The target is a bacterial large polyvalent protein-associated domain-containing protein, possibly a single domain of it: MTINQYEQYIQEKGWDDRFRYMLLDRMRADCDYFLGNGQIYGNHLWAENVADQIGYMKALWESFPEDGKPEWLTMEQILNYEQEMLALLAANSGSKD

The starting binder is a nanobody of 118 residues: EVQLVESGGGLVQPGGSLTLSCAASGSISDFLKVAWYRQAPGKKRELVAGIAALGRTDYMDSVKGRFTISRDNAKNSVYLQMNSLRAEDTAVYYCAARGILARDFNYWGQGTLVTVSS

Structure prediction before any mutation:
């Protein structure tokens, strides 16, 4: 199993725990905004598209040790964001996430 | 402080080609995205092409198939290859970059003029 490009990017940046928690929380809030406002605000994601946004969120979440995972976000919730955001894009056909 | 410097602009005939370069004084790997914008006199600045840190590209519809954005991290540079140029491509072209924490592009070059005229 190979380390993916998002995981490599996160490792190479060397951000401390505080920065990674803050960035992950911002990315979660961006996902909430995307889903609550539809494609009108689709380009407000930190990574500017759904695939990259979710890839970075998974990598950030995984970067914490098991006892350091944020209490406010689980991997299951990240996967739910992915599913809902992709469904929204499909419903709007030709969306540029 | 990071500086972006564009080069490669000039006068070219319709159907011609130009390569624009954007050199950064710092590491371009520190940006989430680098893009080319353009602005013609009396018009709004518009996004032409962008390239994300991990290589995903995007283009405005009118330049797809004619323009190619690329990056060379070792040279701290981003390029815009412009082929099949048209009169409507005449504009000042700006390199812009978006830092990790910025919501919008927050670093801008001074611009390089491209004129497409017979």
């Amino acid at each position: 199993m190979t380390i993916n490009q998002y995981e490599q990017y996160i490792q190479e940046k060397g951000w401390d725990d505080r920065f990674r928690y803050m960035l992950l929380d911002r990315m979660r809030a961006d996902c909430d905004y995307f889903l609550g406002n539809g494609q009108i605000y689709g380009n407000h994601l930190w990574a500017e598209n759904v695939a990259d946004q979710i890839g970075y969120m998974k990598a950030l979440w995984e970067s914490f040790p098991e006892d350091g995972k944020p209490e406010w976000l689980t991997m299951e919730q990240i996967l739910n964001y992915e599913q809902e955001m992709l469904a929204l894009l499909a419903a709007n056909s030709g969306s540029k996430d | 402080e990071v500086q972006l410097v564009e080069s490669g602009g000039g006068l070219v005939q319709p159907g011609g080609s130009l390569t624009l370069s954007c050199a950064a004084s710092g590491s371009i790997s520190d940006f989430l995205k680098v893009a080319w914008y353009r602005q013609a006199p009396g018009k709004k600045r518009e996004l032409v092409a962008g390239i994300a840190a991990l290589g995903r590209t995007d283009y405005m519809d009118s330049v797809k198939g004619r323009f190619t954005i690329s990056r060379d991290n070792a040279k701290n540079s981003v390029y815009l290859q412009m082929n099949s140029l048209r009169a409507e491509d005449t504009a000042v072209y700006y390199c812009a970059a978006r830092g990790i924490l910025a919501r919008d592009f927050n670093y801008w070059g001074q611009g390089t003029l491209v004129t497409v005229s017979s």

The site combines target helices, carrying Gln5, Tyr6, Tyr9, Lys13, Phe19, Met22, Leu23, Arg26, Asp52 and Tyr56, with loops carrying Trp15, Trp46, Ala47 and Glu48. All three binder CDR loops reach it. Numbering is sequential along each chain and follows no antibody scheme.

All structures and binding outcomes here come from computation, not measurement. Each round makes replacements in the working design, the best binder so far, and is judged against it.

## Round 1: A53P and L101I

Q: Binder Ala53 in CDR2 rests against target Tyr9. Binder Leu101 in CDR3 touches target Phe19 and makes a backbone hydrogen bond to Arg26. Should we prioritize A53P with L101I?

A: Yes, predicted binding rises, and both enter the working design. The contacts stay the same, so they do not explain the gain. Proline may steady CDR2, but neither replacement is tested alone here.

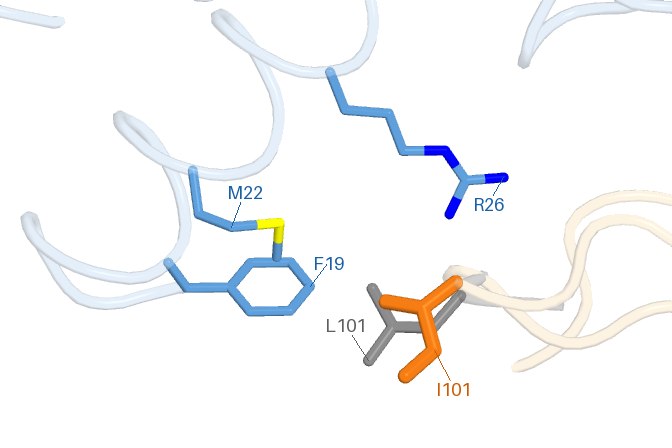
L101I is shown with the old side chain gray, the new one orange, and target Phe19, Met22 and Arg26 blue. Throughout, dashed lines are the polar contacts of just the one model drawn; some don't hold up in repeat predictions, and the text doesn't count them.

## Round 2: P53Y

Q: Binder Pro53 now lies against target Tyr9. What's the verdict on P53Y?

A: Unfavourable, with much weaker predicted binding. The variant cannot be placed reliably on the target. Alanine and proline both fit here, so the space beside Tyr9 is probably too tight for an aromatic ring.

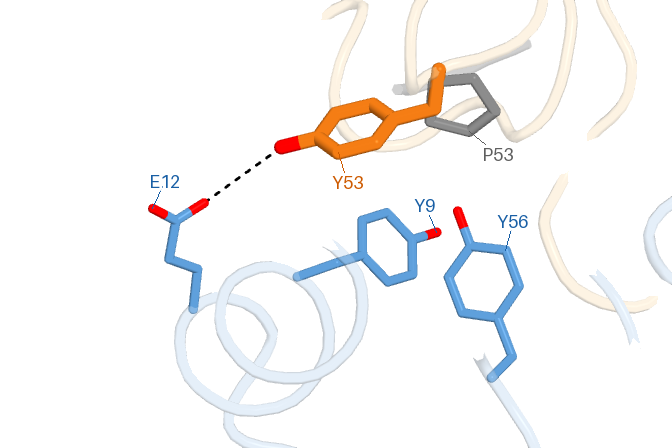
P53Y is shown with target Tyr9, Glu12 and Tyr56.

## Round 3: I100V

Q: Binder Ile100 in CDR3 sits among target Trp15, Phe19 and Trp46, with a backbone hydrogen bond to Trp46. Would I100V be worth keeping?

A: No, predicted binding declines. Valine retains the same partners but, being one carbon smaller, probably fills this aromatic hollow less well.

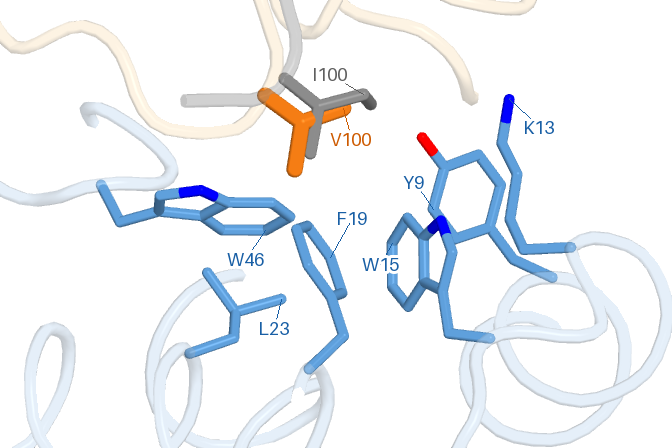
I100V is shown among target Trp15, Phe19 and Trp46.

## Round 4: A52L and I100F

Q: Binder Ala52 in CDR2 has no lasting target contact, while Ile100 occupies the aromatic hollow. Do A52L and I100F affect binding?

A: They seem to: predicted binding improves, and both are carried forward. Leu52 reaches target Glu48, and Phe100 meets target Lys13, Trp15 and Phe19. Binder Asp30 loses its salt bridge to Lys13, but the larger side chains may bury enough surface to outweigh that. This round cannot divide the credit.

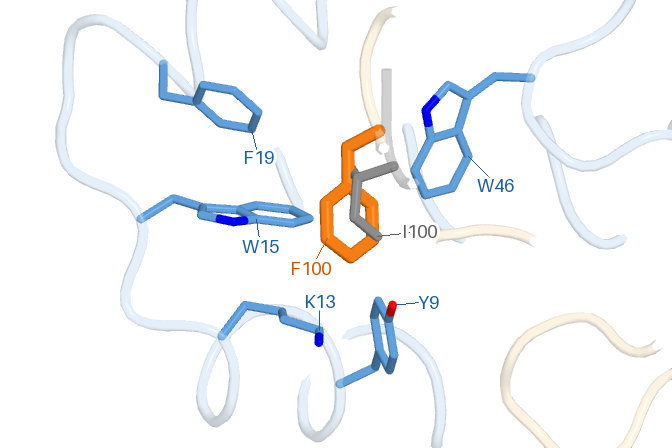
I100F is shown with target Lys13, Trp15, Phe19 and Trp46.

## Round 5: S29Y and L32D

Q: In CDR1, binder Ser29 makes a backbone hydrogen bond to target Lys13, and binder Leu32 leans on target Trp46. Should S29Y with L32D be a priority?

A: No, predicted binding falls sharply, and no dependable binding geometry emerges. Burying aspartate's charge against tryptophan is plausibly costly, though the bulky tyrosine could also be responsible.

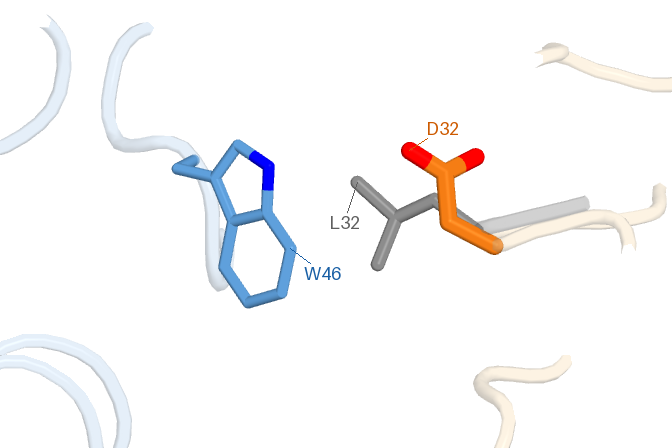
L32D is shown beside target Trp46, with the variant laid onto the earlier design's pose.

## Round 6: L54G and R56F

Q: In CDR2, binder Leu54 nestles among target Gln5, Tyr6, Tyr9 and Tyr56, and binder Arg56 forms a salt bridge with target Asp52. How do we judge L54G with R56F?

A: Strongly unfavourable for predicted binding, and the variant's placement is uncertain. Glycine removes a well-surrounded side chain and phenylalanine cannot form the salt bridge, so either could contribute.

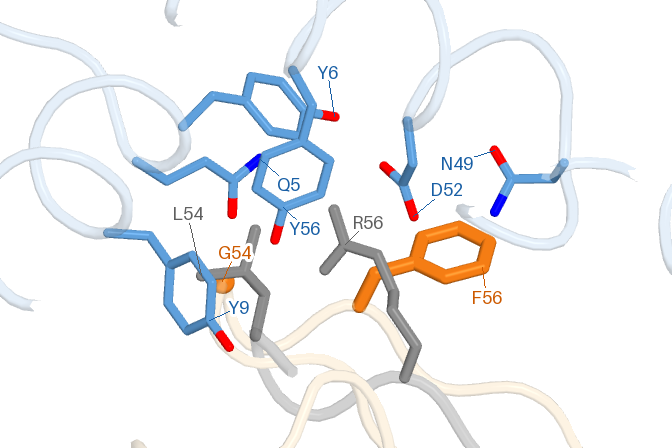
L54G and R56F are shown with target Gln5, Tyr6, Tyr9, Asp52 and Tyr56.

## Round 7: L52T

Q: Binder Leu52 lies against target Glu48. If we adopt L52T, is it worth keeping?

A: No, computed binding declines steeply, leaving no trustworthy structure to inspect. Threonine is shorter and branches close to the backbone, so it may fail to reach Glu48 or may disturb the loop.

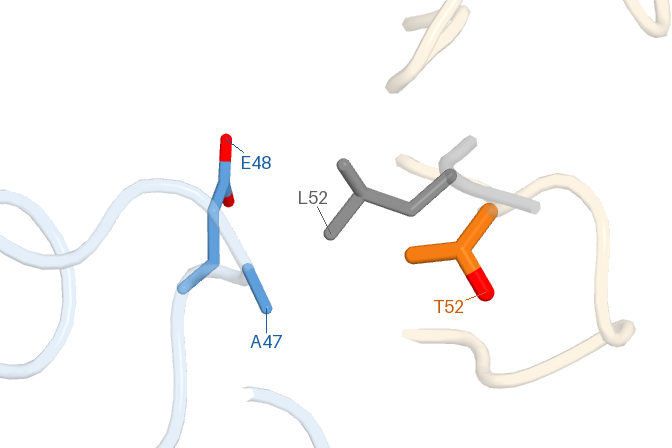
L52T is shown beside target Ala47 and Glu48.

## Round 8: D30Y and L32M

Q: Binder Asp30 in CDR1 only grazes target Lys13, and binder Leu32 contacts target Trp46. Do D30Y and L32M make a difference?

A: Apparently so: predicted binding weakens greatly. Tyr30 still only brushes Lys13, while Met32 keeps Trp46 and adds target Ala47. These contacts do not explain the drop, though losing a negative charge near Lys13 might matter.

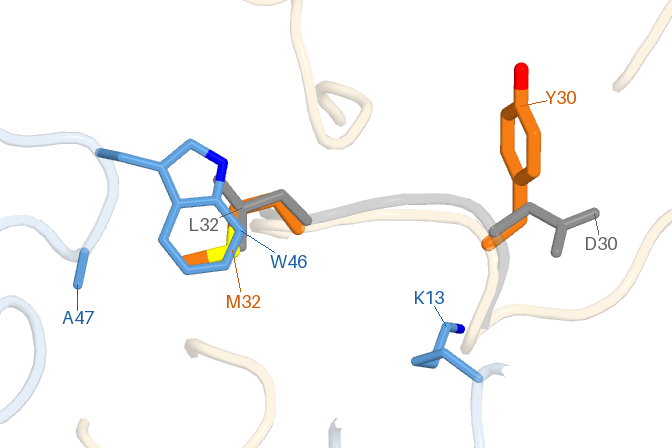
L32M and D30Y are shown with target Lys13, Trp46 and Ala47.

## Round 9: L32Y and R56N

Q: Binder Leu32 touches target Trp46, and binder Arg56 pairs with target Asp52. Should we put L32Y with R56N first when choosing binders to make?

A: There is no particular reason to; predicted binding is about the same, and the working design stands. Tyr32 adds target Ala47, Glu48 and Tyr56, with a hydrogen bond to the Ala47 backbone. Asn56 trades the salt bridge for a hydrogen bond, and binder Leu54 loses target Tyr56. Gains and losses may cancel, or each may be small.

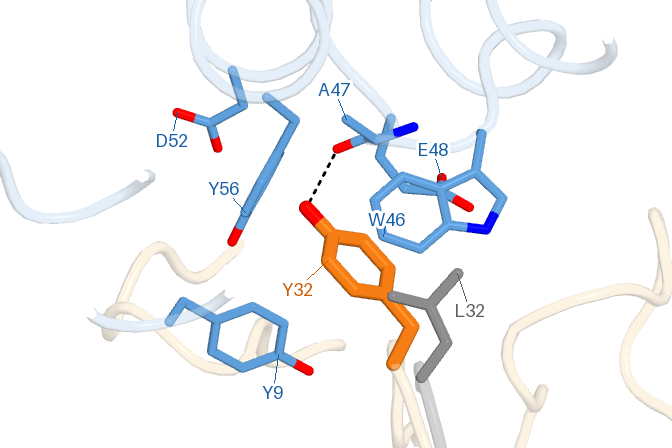
L32Y is shown with target Trp46, Ala47, Glu48 and Tyr56.

## Round 10: K33R and R56K

Q: Binder Lys33 in CDR1 and Arg56 form salt bridges with target Glu48 and Asp52, respectively. What's the verdict on K33R with R56K?

A: Unfavourable, with far weaker predicted binding and no reliable pose. Both charges are preserved, which suggests that side-chain shape or reach matters at one or both positions.

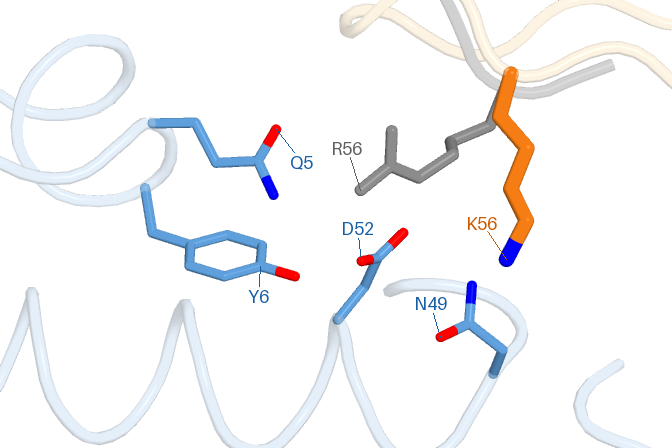
R56K is shown near target Asn49 and Asp52.

## Round 11: L32F and R103L

Q: Binder Leu32 meets target Trp46. Binder Arg103 in CDR3 lies against target Arg26, despite their like charges, and forms a salt bridge with the target's Asp30. Would L32F with R103L be worth adopting?

A: No, predicted binding declines. Phe32 adds target Ala47 and Tyr56, but Leu103 only skims the surface, and binder Leu52 loses target Glu48. Giving up arginine's contacts may cost more than relieving its repulsion saves, though the pair cannot be separated.

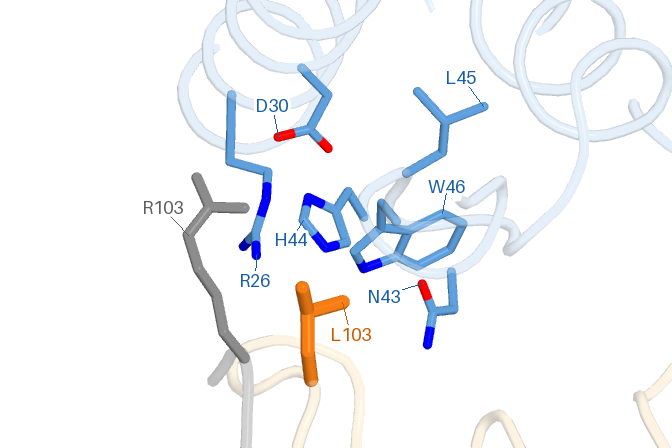
R103L is shown with target Arg26, Asp30, His44 and Trp46.

## Round 12: L52G and F100I

Q: Binder Leu52 touches target Glu48, and binder Phe100 touches target Lys13, Trp15 and Phe19. Do L52G and F100I change binding?

A: They seem to: modelled binding weakens severely. Gly52 makes no stable contact, Ile100 falls short of Lys13, and binder Ile101 loses target Met22. Thinner packing at both sites is the likely cause.

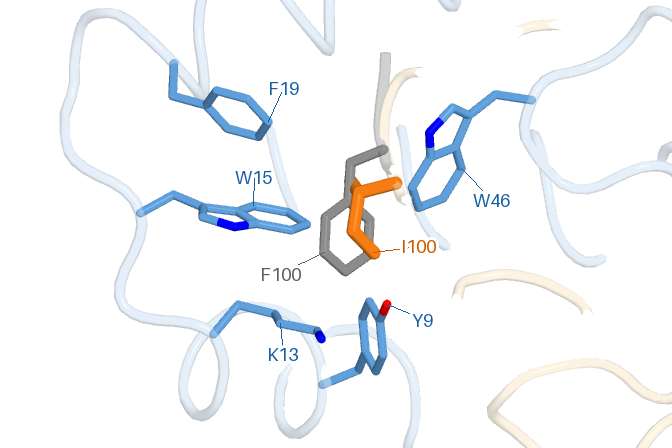
F100I is shown with target Lys13, Trp15, Phe19 and Trp46.

## Round 13: L32I and L54V

Q: Binder Leu32 rests on target Trp46, and binder Leu54 on target Gln5, Tyr6, Tyr9 and Tyr56. Do L32I and L54V deserve priority?

A: No, predicted binding falls a long way. Ile32 keeps Trp46, but Val54 retains only Gln5. Losing the tyrosines points to position 54, although that replacement is not isolated.

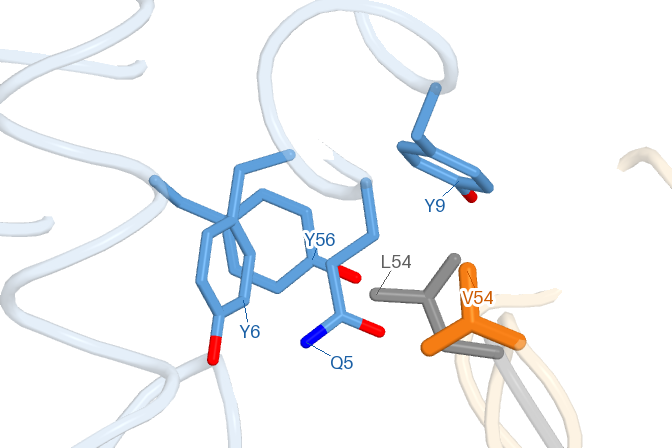
L54V is shown among target Gln5, Tyr6, Tyr9 and Tyr56.

## Round 14: I101L

Q: Binder Ile101 contacts target Phe19 and Met22, with a backbone hydrogen bond to Arg26. How should we judge I101L?

A: Favourable: predicted binding improves, and the starting leucine returns to the working design. It keeps Phe19 and the hydrogen bond while exchanging Met22 for target Leu23, so its branching may fit better. This hints that proline drove the gain in round 1.

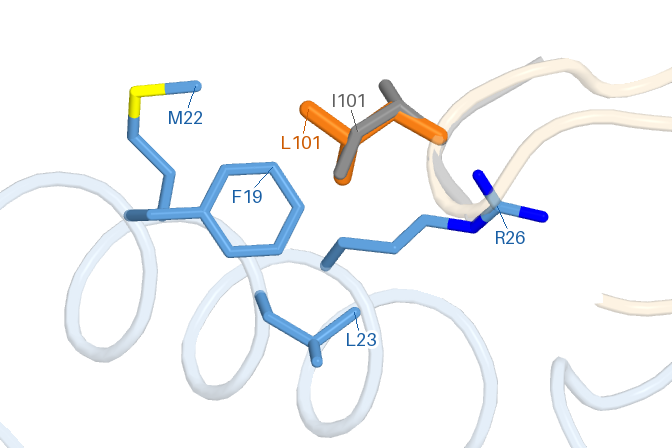
I101L is shown with target Phe19, Met22, Leu23 and Arg26.

## Round 15: R56V

Q: Binder Arg56 still makes its salt bridge with target Asp52. Would R56V earn a place?

A: Not especially; predicted binding barely changes, and arginine stays. Val56 hardly reaches target Asn49 or Asp52. The salt bridge seems to add little, perhaps because water serves these charges about as well.

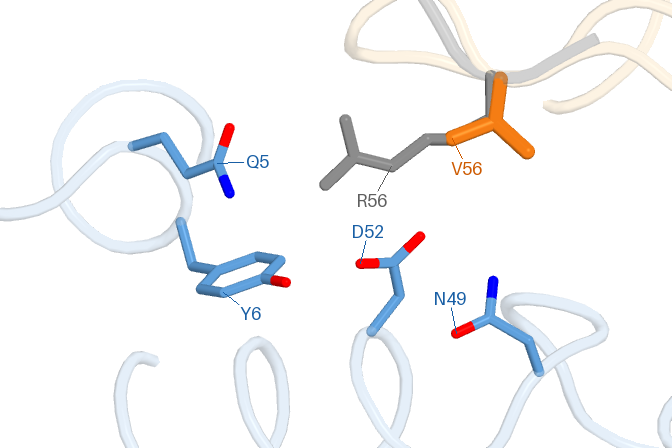
R56V is shown near target Asn49 and Asp52.

## Round 16: F100L

Q: Binder Phe100 is surrounded by target Lys13, Trp15, Phe19 and Trp46. Does F100L affect binding?

A: It seems to: predicted binding becomes much weaker. Leu100 keeps the backbone hydrogen bond but loses the packing against Lys13 and Trp46, and binder Leu101 loses target Leu23. This single replacement suggests that the hollow prefers a broad, flat ring.

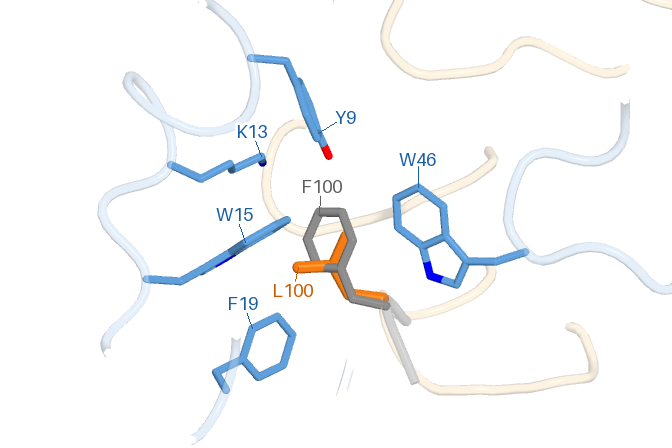
F100L is shown among target Lys13, Trp15, Phe19 and Trp46.

## Round 17: F100Y and L101W

Q: Binder Phe100 sits in that same hollow, and its neighbour Leu101 touches target Phe19 and Leu23. Should we prioritize F100Y with L101W?

A: No, expected binding falls heavily. Tyr100 adds hydrogen bonds to target Tyr9 and Lys13, and Trp101 spreads onto target Met22 and Arg26, but the binder shifts on the target. The extra bulk may push it out of a better fit.

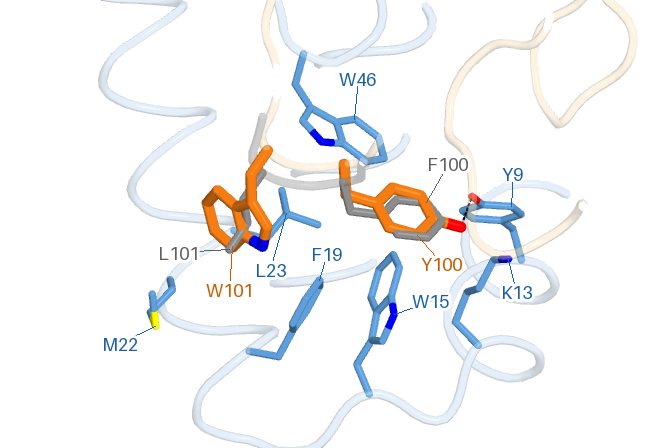
F100Y and L101W are shown with target Tyr9, Lys13, Phe19, Met22 and Leu23.

## Round 18: L52R

Q: Binder Leu52 rests against target Glu48. What's the verdict on L52R?

A: Neutral. Predicted binding is essentially unchanged, and leucine stays. Arg52 keeps the Glu48 contact, adding a salt bridge to it and a hydrogen bond to the backbone of target Ala47. The cost of stripping water from the charges may offset those bonds.

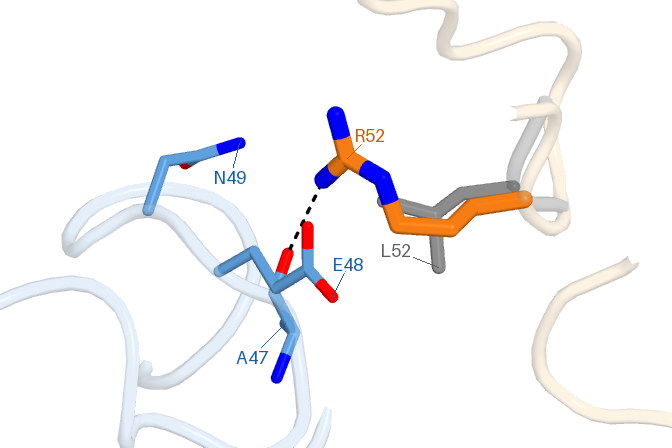
L52R is shown beside target Ala47, Glu48 and Asn49.

## Round 19: S29L and R56N

Q: Binder Ser29 has its backbone hydrogen bond to target Lys13, and binder Arg56 its salt bridge to target Asp52. Do S29L and R56N matter?

A: They appear to: predicted binding weakens sharply. Leu29 keeps the backbone bond and Asn56 hydrogen bonds to Asp52, so the contacts explain little. Since position 56 tolerates change in rounds 9 and 15, suspicion falls on S29L, which may disturb the shape of CDR1.

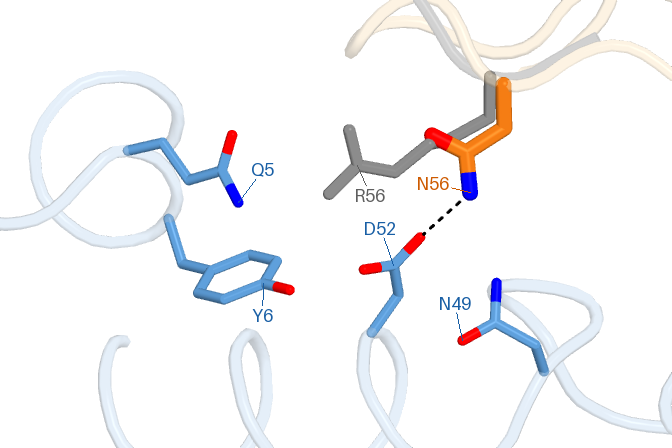
R56N is shown near target Asn49 and Asp52.

## The final design

The best of the series is the working design from round 14, which carries A52L, A53P and I100F and is predicted to bind far better than the start: EVQLVESGGGLVQPGGSLTLSCAASGSISDFLKVAWYRQAPGKKRELVAGILPLGRTDYMDSVKGRFTISRDNAKNSVYLQMNSLRAEDTAVYYCAARGFLARDFNYWGQGTLVTVSS

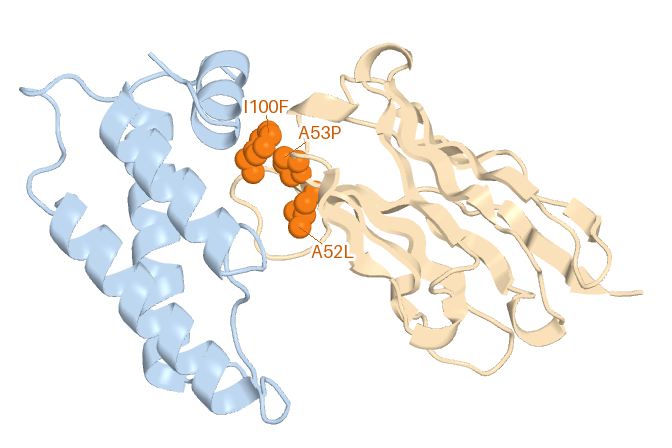
The final complex is shown with the target pale blue, the binder pale orange, and side chains that differ from the start as orange spheres.

## What this target wants

The predictions favour closely fitted nonpolar side chains. In CDR3, that means phenylalanine at 100 against target Lys13, Trp15, Phe19 and Trp46, and leucine at 101 against target Phe19 and Leu23. In CDR2, they favour compact proline at 53, leucine at 54 among the target's tyrosines, and a residue at 52 long enough to reach target Glu48, either leucine or arginine.

Binder Lys33 and Arg98 form salt bridges with Glu48 and seem sensible to retain, as do binder Ser29, Asp30 and Arg103, though none is tested alone. Binder position 56 can give up its salt bridge at little predicted cost, and position 32 covers target Trp46 with leucine or, alongside R56N, tyrosine.

The predictions argue against short side chains at binder positions 52 and 54, aliphatic ones at 100, a large ring at 53, enlarging 100 and 101 together, and probably bulk at 29. Across these variants, they favour a well-matched shape over simply adding contacts or hydrogen bonds.